# Shaping a nanobody against a pyruvate dehydrogenase acetyltransferase

The surface this nanobody covers is a patch of β-strands and connecting loops, where hydrophobic side chains lie among acidic ones and exposed backbone. It belongs to the dihydrolipoyllysine-residue acetyltransferase component of the pyruvate dehydrogenase complex from Bacillota. All structures and binding outcomes here are predictions from modeled interfaces, not measurements.

Target sequence: MPKHGLTMREGTVIKWLKKEGEEVKAGEEVVEIFTGKVNIMITAANEGILKKILVNEGCVAEVGTPIGIIEDIN

Starting nanobody: EVQLLESGGGLVQPGGSLRLSCAASGRTSSIFSIGWFRQAPGKGREFVATINWGSGSTYYGDSVKGRFTISRDNSKNTAYLQMNSLRAEDTAVYYCAATTGITLGGMNEDYVDYWGQGTQVTVSS

Folding the sequences together gives this model.
């Protein structure tokens, strides 16, 4: 059974605002998640490229599990 | 590649406060979030808190909500954990943790990319 640092929660991916292969800038919103209570926007911390979407729109994402990969430019 | 260095641990009386620091170095541009886990003797690691590096959003473990506050100073690549109203059960080694992939909410230790060496916090009378 996997270990978790808090009670297992999940959210639904509502919308990816960037496509695979698209450049993202620092502070730019990349994906919208519904947590069962509120919608949250996840932003890129640094400039990069959205290399891979791991959890598609309409699918459930577990807390703490990667849902996408941004490749930094550096 | 990313190195995490914790500081600020020590001995404190119940009801006291401590502030932990986690300084990140190396390829810090790859960091998505920084957070803290703790491990008491004979127990597994417990998620404490995390902060999303881009948005500043914070998430806390249930046992520390309302008592601990995580914050960041991106110009110093440093996260802070302010621990107030400390209790004996907060005694543990506190580990800084960083993730590079986009993640929802808190941290899962199985997907932490970088760990610090840990700093001891002891709360005793």

Residues are numbered sequentially along each chain, without an antibody numbering scheme, and mutations always refer to the binder. Each mutant is built on and compared with the current lead, the best design so far.

## CDR2 and the center of CDR3

Y59D is likely an improvement in binding. In CDR2, Tyr59 has no stable contact with the target, whereas aspartate forms a salt bridge with the target's Arg9. CDR3 also adjusts: the backbone hydrogen bond to target Gly64 passes from Leu104 to Gly105, and Thr103 loses contacts. Charge pairing may contribute, but it is not the only change. This mutant becomes the lead.

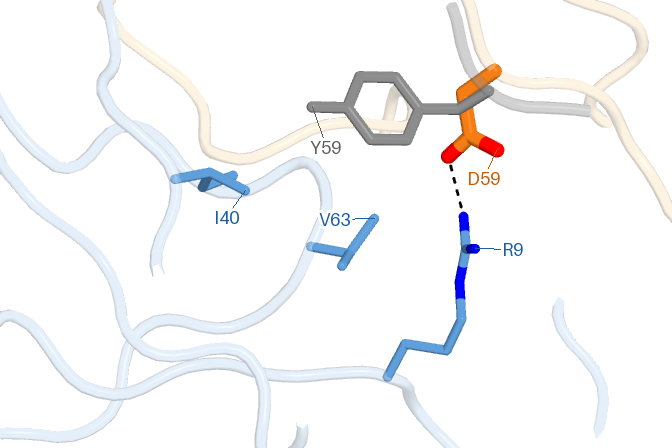
Y59D near target Arg9, Ile40 and Val63, with the old side chain gray, the new one orange and target residues blue. The close-ups each come from a single predicted structure, whose polar contacts are dashed; only those that persist from model to model count as bonds in the text.

Introducing I102L leaves predicted affinity about the same. Both isomers lie against the target's Trp16, Gly68 and Ile70 and make backbone hydrogen bonds with Ile67 and Gly68. Leucine trades packing against Ile67 for Val30, so this hydrophobic site seems to accept either shape. The lead stays as it is.

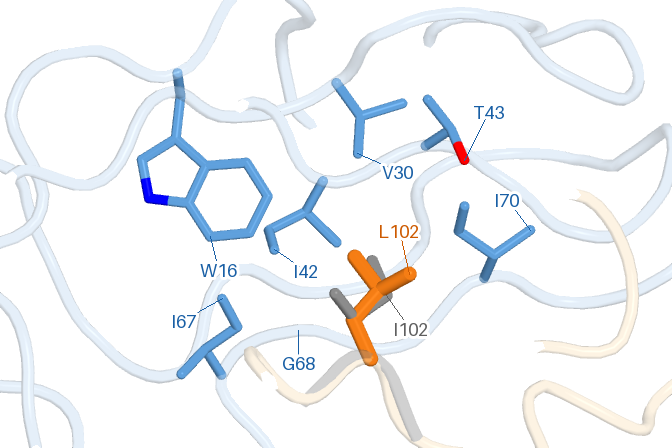
I102L among target Trp16, Val30, Ile67, Gly68 and Ile70.

With L104H, modeled binding improves. Leu104 in CDR3 touches the target's Glu10, Ile33, Ile40 and Val63. Histidine exchanges Ile40 for Ala61, hydrogen bonds to the Ala61 backbone, and recovers the backbone bond to Gly64 from Gly105. A ring that can both pack and hydrogen bond plausibly suits this partly polar site. L104H is carried forward.

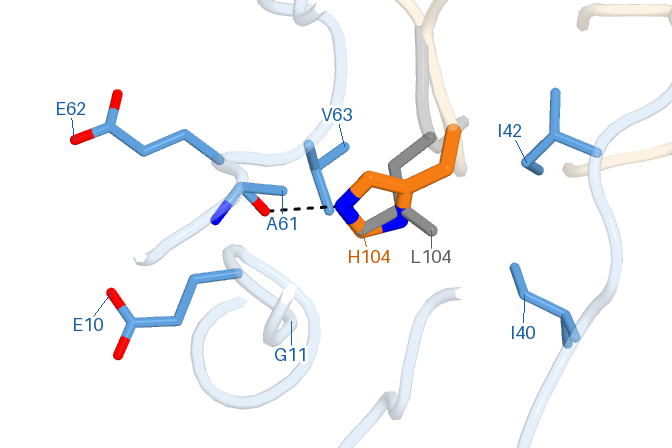
L104H beside target Glu10, Ala61 and Val63.

In silico, G101S+I102L should raise affinity. Gly101 only grazes the target, while serine rests against its Pro66. Leu102 keeps the isoleucine's contacts and adds Val30, and the binder's His104 gains a hydrogen bond to the backbone of target Gly11. I102L alone was neutral in an earlier lead, but G101S is never tested separately, so the credit belongs to the pair. Both join the lead.

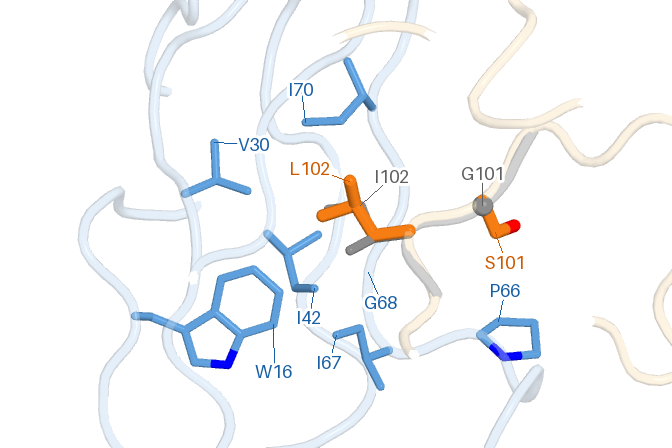
G101S+I102L with target Trp16, Val30, Pro66 and Ile70.

## CDR1, CDR3 and the surrounding loops

Once F32L+L102H is in the sequence, affinity is expected to be far lower. In the lead, Phe32 of CDR1 covers the target's Ile42, and Leu102 fills the hydrophobic site by Trp16. The mutant cannot be placed reliably on the target. A smaller side chain at 32 or a polar ring at 102 could each be responsible, and the pair is dropped.

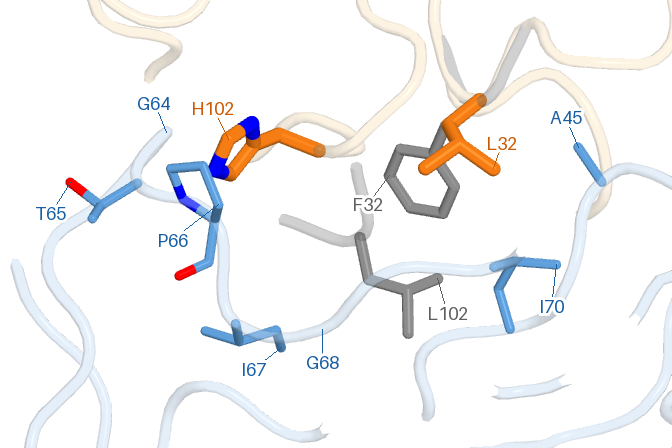
F32L+L102H laid onto the earlier design's pose, near target Ala45, Ile67, Gly68 and Ile70.

The N108R mutant is predicted to be a much weaker binder than the current lead. Asn108 in CDR3 lies against the target's Gly64. Arginine keeps that contact and adds a salt bridge with Glu62, while the binder's Ser29 loses its packing against target Asp72. These changes do not explain so large a drop. Asparagine stays.

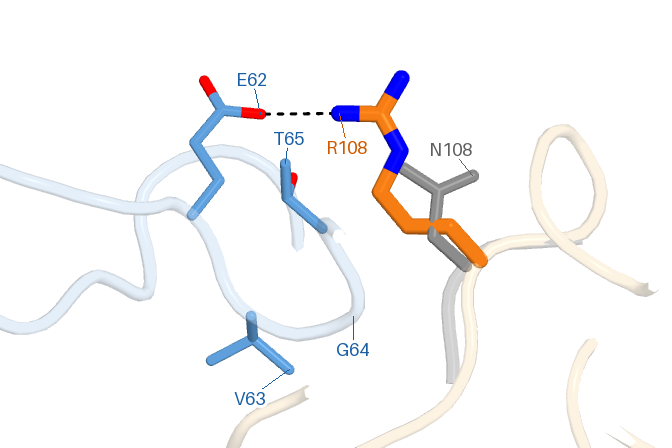
N108R near target Glu62 and Gly64.

D59L+Y111L is likely a major setback, and it is discarded. Asp59 no longer has a persistent contact in this lead, whereas Tyr111 in CDR3 covers the target's Thr65 and Pro66. The model finds no convincing arrangement for the mutant. Loss of the aromatic ring is a reasonable suspect, though the two mutations cannot be separated.

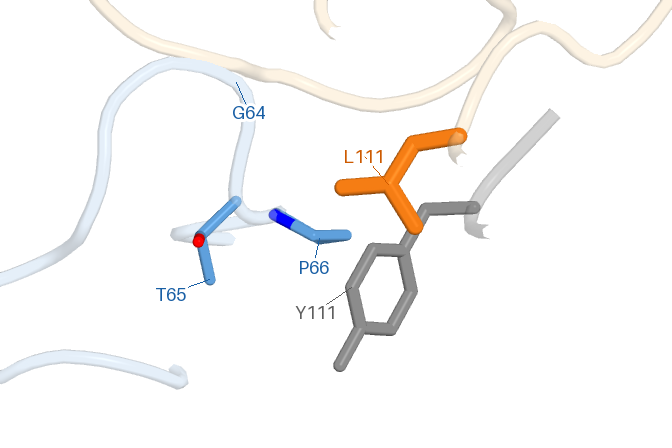
Y111L beside target Gly64, Thr65 and Pro66.

Introducing S29V decreases predicted affinity. Ser29 in CDR1 hydrogen bonds to the target's Asp72 and, through its backbone, to Asn46. Valine keeps the backbone bond and still touches Asp72, but has no hydroxyl to offer the carboxylate, which probably costs it. The binder's His104 also loses its bond to target Gly11. Serine is retained.

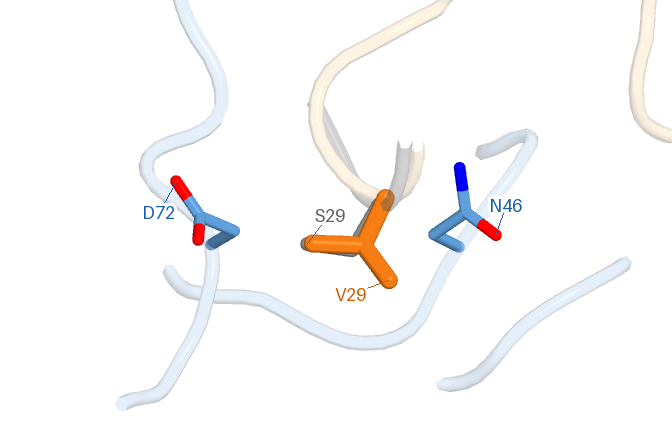
S29V with target Asn46 and Asp72.

With G54A, modeled binding deteriorates sharply. Gly54 in CDR2 skims the target's Thr43, Ala44 and Ala45. The added methyl group meets Ala45, but the binder's Ser29 loses packing against Asp72 and its His104 loses the Gly11 bond. The loop may need glycine's small size or backbone freedom to seat properly, and the lead keeps it.

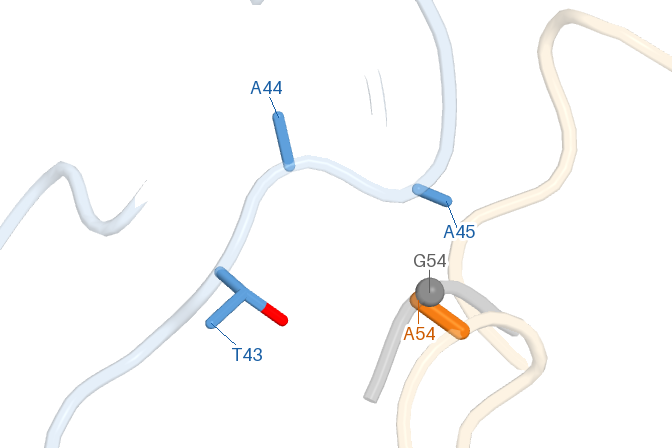
G54A against target Thr43, Ala44 and Ala45.

## The CDR3 rings and position 59

In silico, Y111F should not appreciably alter affinity. Phenylalanine covers the target's Thr65 and Pro66 just as tyrosine does, although the binder's Leu102 slips away from Val30. The hydroxyl appears dispensable, but the lead is unchanged.

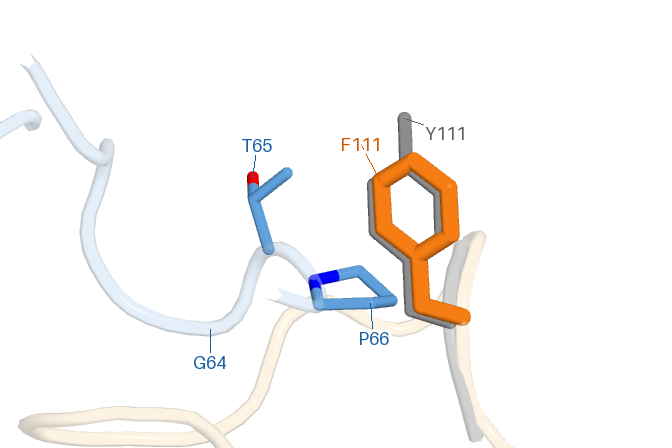
Y111F over target Thr65 and Pro66.

Once H104A+Y111F is in the sequence, predicted affinity is lower. Phe111 again preserves the ring contacts. Alanine, however, makes only glancing contact, giving up the histidine's packing and its hydrogen bonds to the target's Gly11, Ala61 and Gly64. A restored salt bridge from binder Asp59 to target Arg9 does not compensate. Since Y111F alone is neutral in this lead, H104A is the probable cause. Neither is kept.

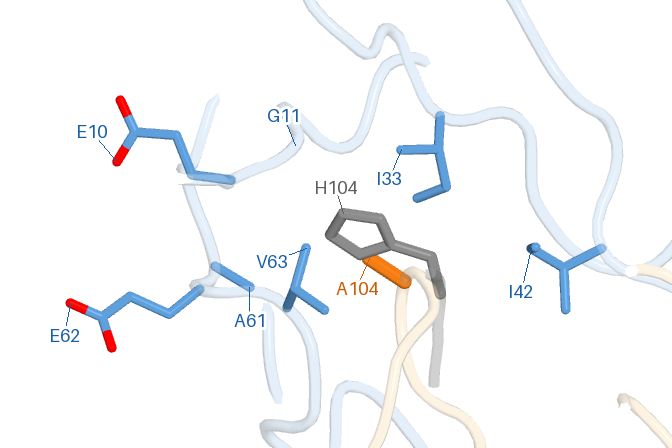
H104A with target Glu10, Gly11, Ile33, Ala61 and Val63.

The D59Y mutant, which restores the starting residue, is predicted to be a stronger binder than the current lead. Asp59 has no lasting partner here, and tyrosine merely brushes the target's Ile40, so contacts do not account for the gain. The preference at this position seems to depend on CDR3, which has changed since aspartate was adopted. The lead now carries Tyr59.

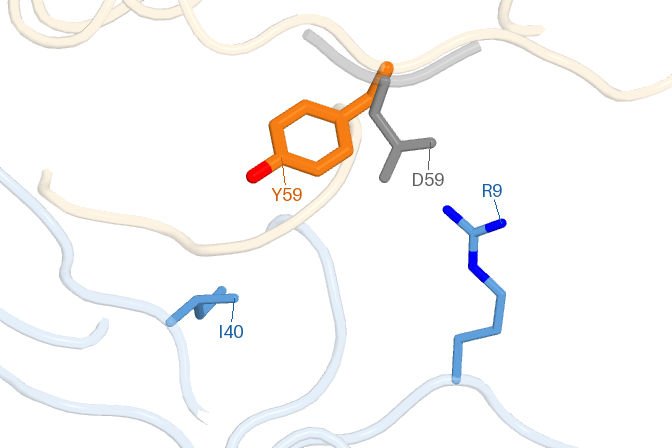
D59Y near target Arg9 and Ile40.

## Around the target's Glu62 to Pro66 segment

G54V+N108L is likely a severe setback, and it is set aside. It puts a branched side chain where Gly54 closely approaches the target, and a hydrophobic one where Asn108 meets target Gly64. No dependable complex emerges. The result with alanine at 54 makes valine suspect, but N108L may also contribute.

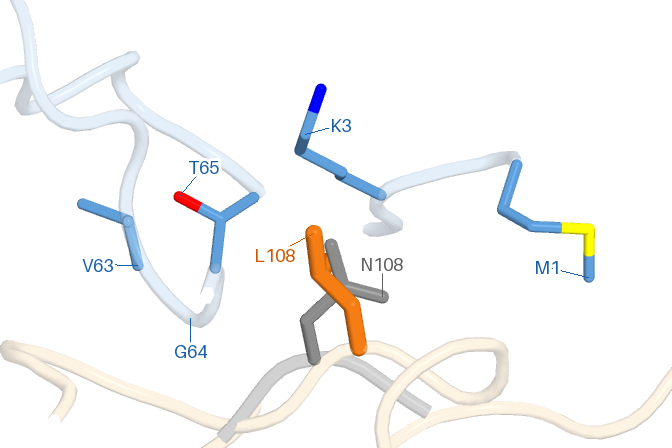
N108L beside target Val63, Gly64 and Thr65.

Introducing N108R into this lead leaves predicted affinity essentially unchanged. Arginine again pairs with the target's Glu62, and now extends asparagine's Gly64 contact to Val63 and Thr65. The lead in which it fared much worse differed only at position 59, so context appears to matter. In neither setting does the salt bridge bring a net gain, and Asn108 remains.

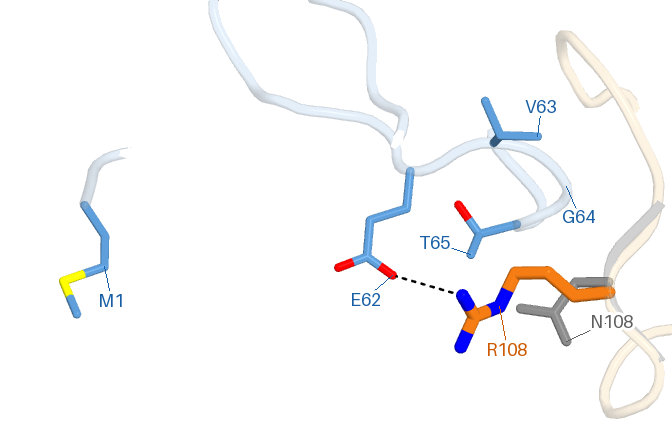
N108R along target Glu62, Val63, Gly64 and Thr65.

With S29Y+T103Y, modeled binding deteriorates greatly. Tyr29 preserves serine's interactions with the target's Asn46 and Asp72. In CDR3, Tyr103 keeps threonine's contact with target Gly64 but loses Thr65. That small loss hardly explains the outcome; either bulky ring may be difficult to accommodate. Both are rejected.

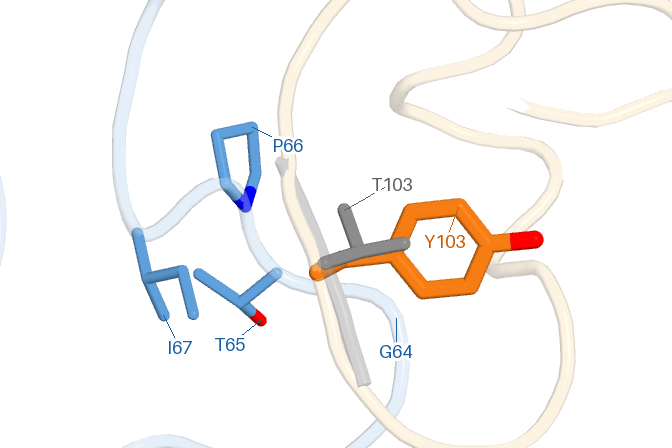
T103Y near target Gly64, Thr65 and Pro66.

In silico, Y111S should lower affinity substantially. Serine still touches the target's Pro66 and gains a hydrogen bond to the Gly64 backbone, but leaves Thr65 uncovered. Given that phenylalanine is tolerated, the broad face of a ring seems more valuable here than a new polar bond. Tyrosine stays.

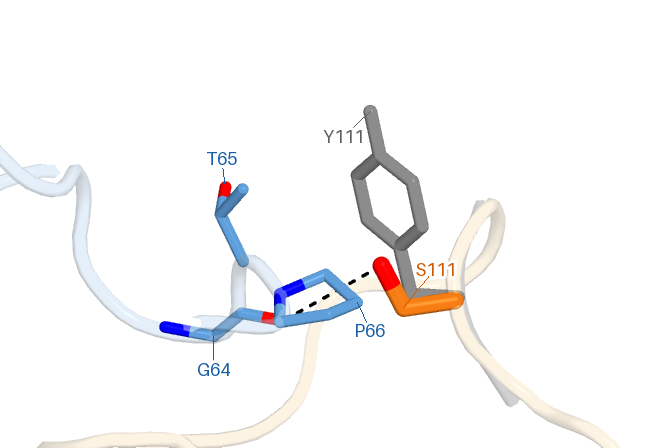
Y111S with target Gly64, Thr65 and Pro66.

## Inside the CDR3 loop

Once L102N is in the sequence, affinity is expected to be much lower, and the model no longer settles on a credible binding position. Asparagine is close to leucine in size, but brings a polar amide to the site formed by the target's Trp16, Val30, Ile67 and Ile70. Burying it there is probably costly, consistent with the result for the His102 double mutant. Leucine is kept.

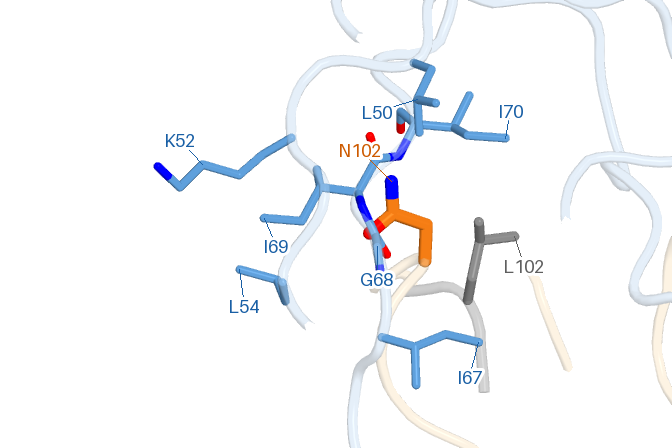
L102N laid onto the earlier design's pose, near target Ile67, Gly68, Ile69 and Ile70.

The G105K mutant is predicted to bind far more weakly than the current lead. Gly105 lightly touches the target's Val63. Lysine makes fuller contact, but places a charge beside a hydrophobic residue, and the binder's Ser29 loses packing against Asp72. It is not adopted.

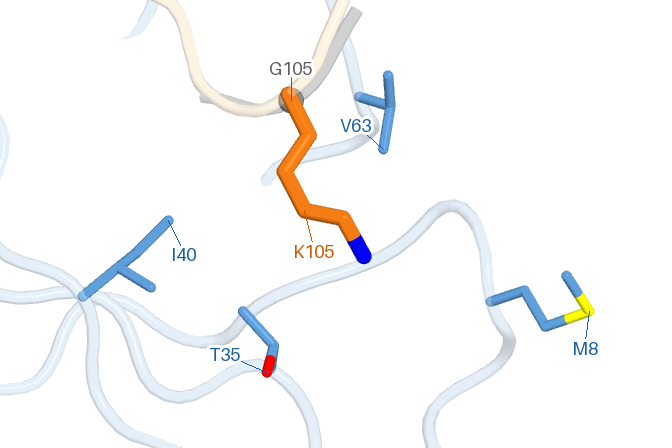
G105K near target Met8, Thr35, Ile40 and Val63.

G105D is likely a setback, though a less severe one. Aspartate also presses against the target's Val63 more fully than glycine does. Since both charges do worse, the site may disfavor charge in general, or the loop may need glycine's compactness and flexibility. Gly105 remains.

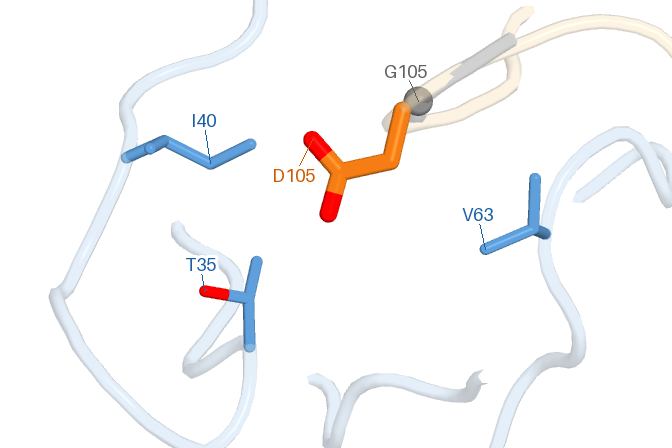
G105D near target Thr35, Ile40 and Val63.

## The assembled interface

The best design overall carries G101S+I102L+L104H, with position 59 back at tyrosine. It is predicted to bind far better than the starting nanobody, and its interface is modeled with confidence.

Final nanobody: EVQLLESGGGLVQPGGSLRLSCAASGRTSSIFSIGWFRQAPGKGREFVATINWGSGSTYYGDSVKGRFTISRDNSKNTAYLQMNSLRAEDTAVYYCAATTSLTHGGMNEDYVDYWGQGTQVTVSS

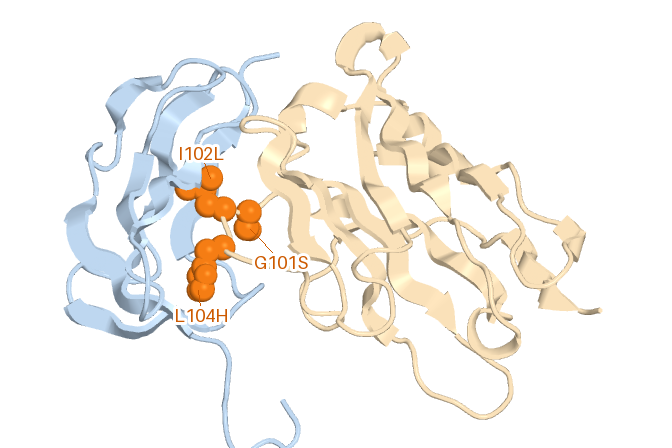
The final complex, with the target pale blue, the binder pale orange and side chains that differ from the start as orange spheres.

## What the target asks of a binder

The predictions favor an interface carried by CDR3. Position 102 needs an aliphatic side chain, leucine or isoleucine, to fill the site by the target's Trp16 and Ile70 while its backbone pairs with Ile67 and Gly68. At 104, histidine is preferred, combining packing with hydrogen bonds to the target backbone. Position 111 calls for an aromatic ring over target Thr65 and Pro66. Serine at 101 is favored in combination with Leu102.

In CDR1, the models favor a hydrogen bond donor such as serine at 29, facing the target's Asp72. The best design also uses Arg27 to form a salt bridge with Asp72 and Phe32 to cover Ile42, though neither is tested alone.

The predictions argue against polar residues at 102, very small side chains at 104 or 111, and replacing the glycines at 54 and 105. Salt bridges from positions 59 and 108 bring no consistent benefit, so an added contact is best judged in the design that will carry it.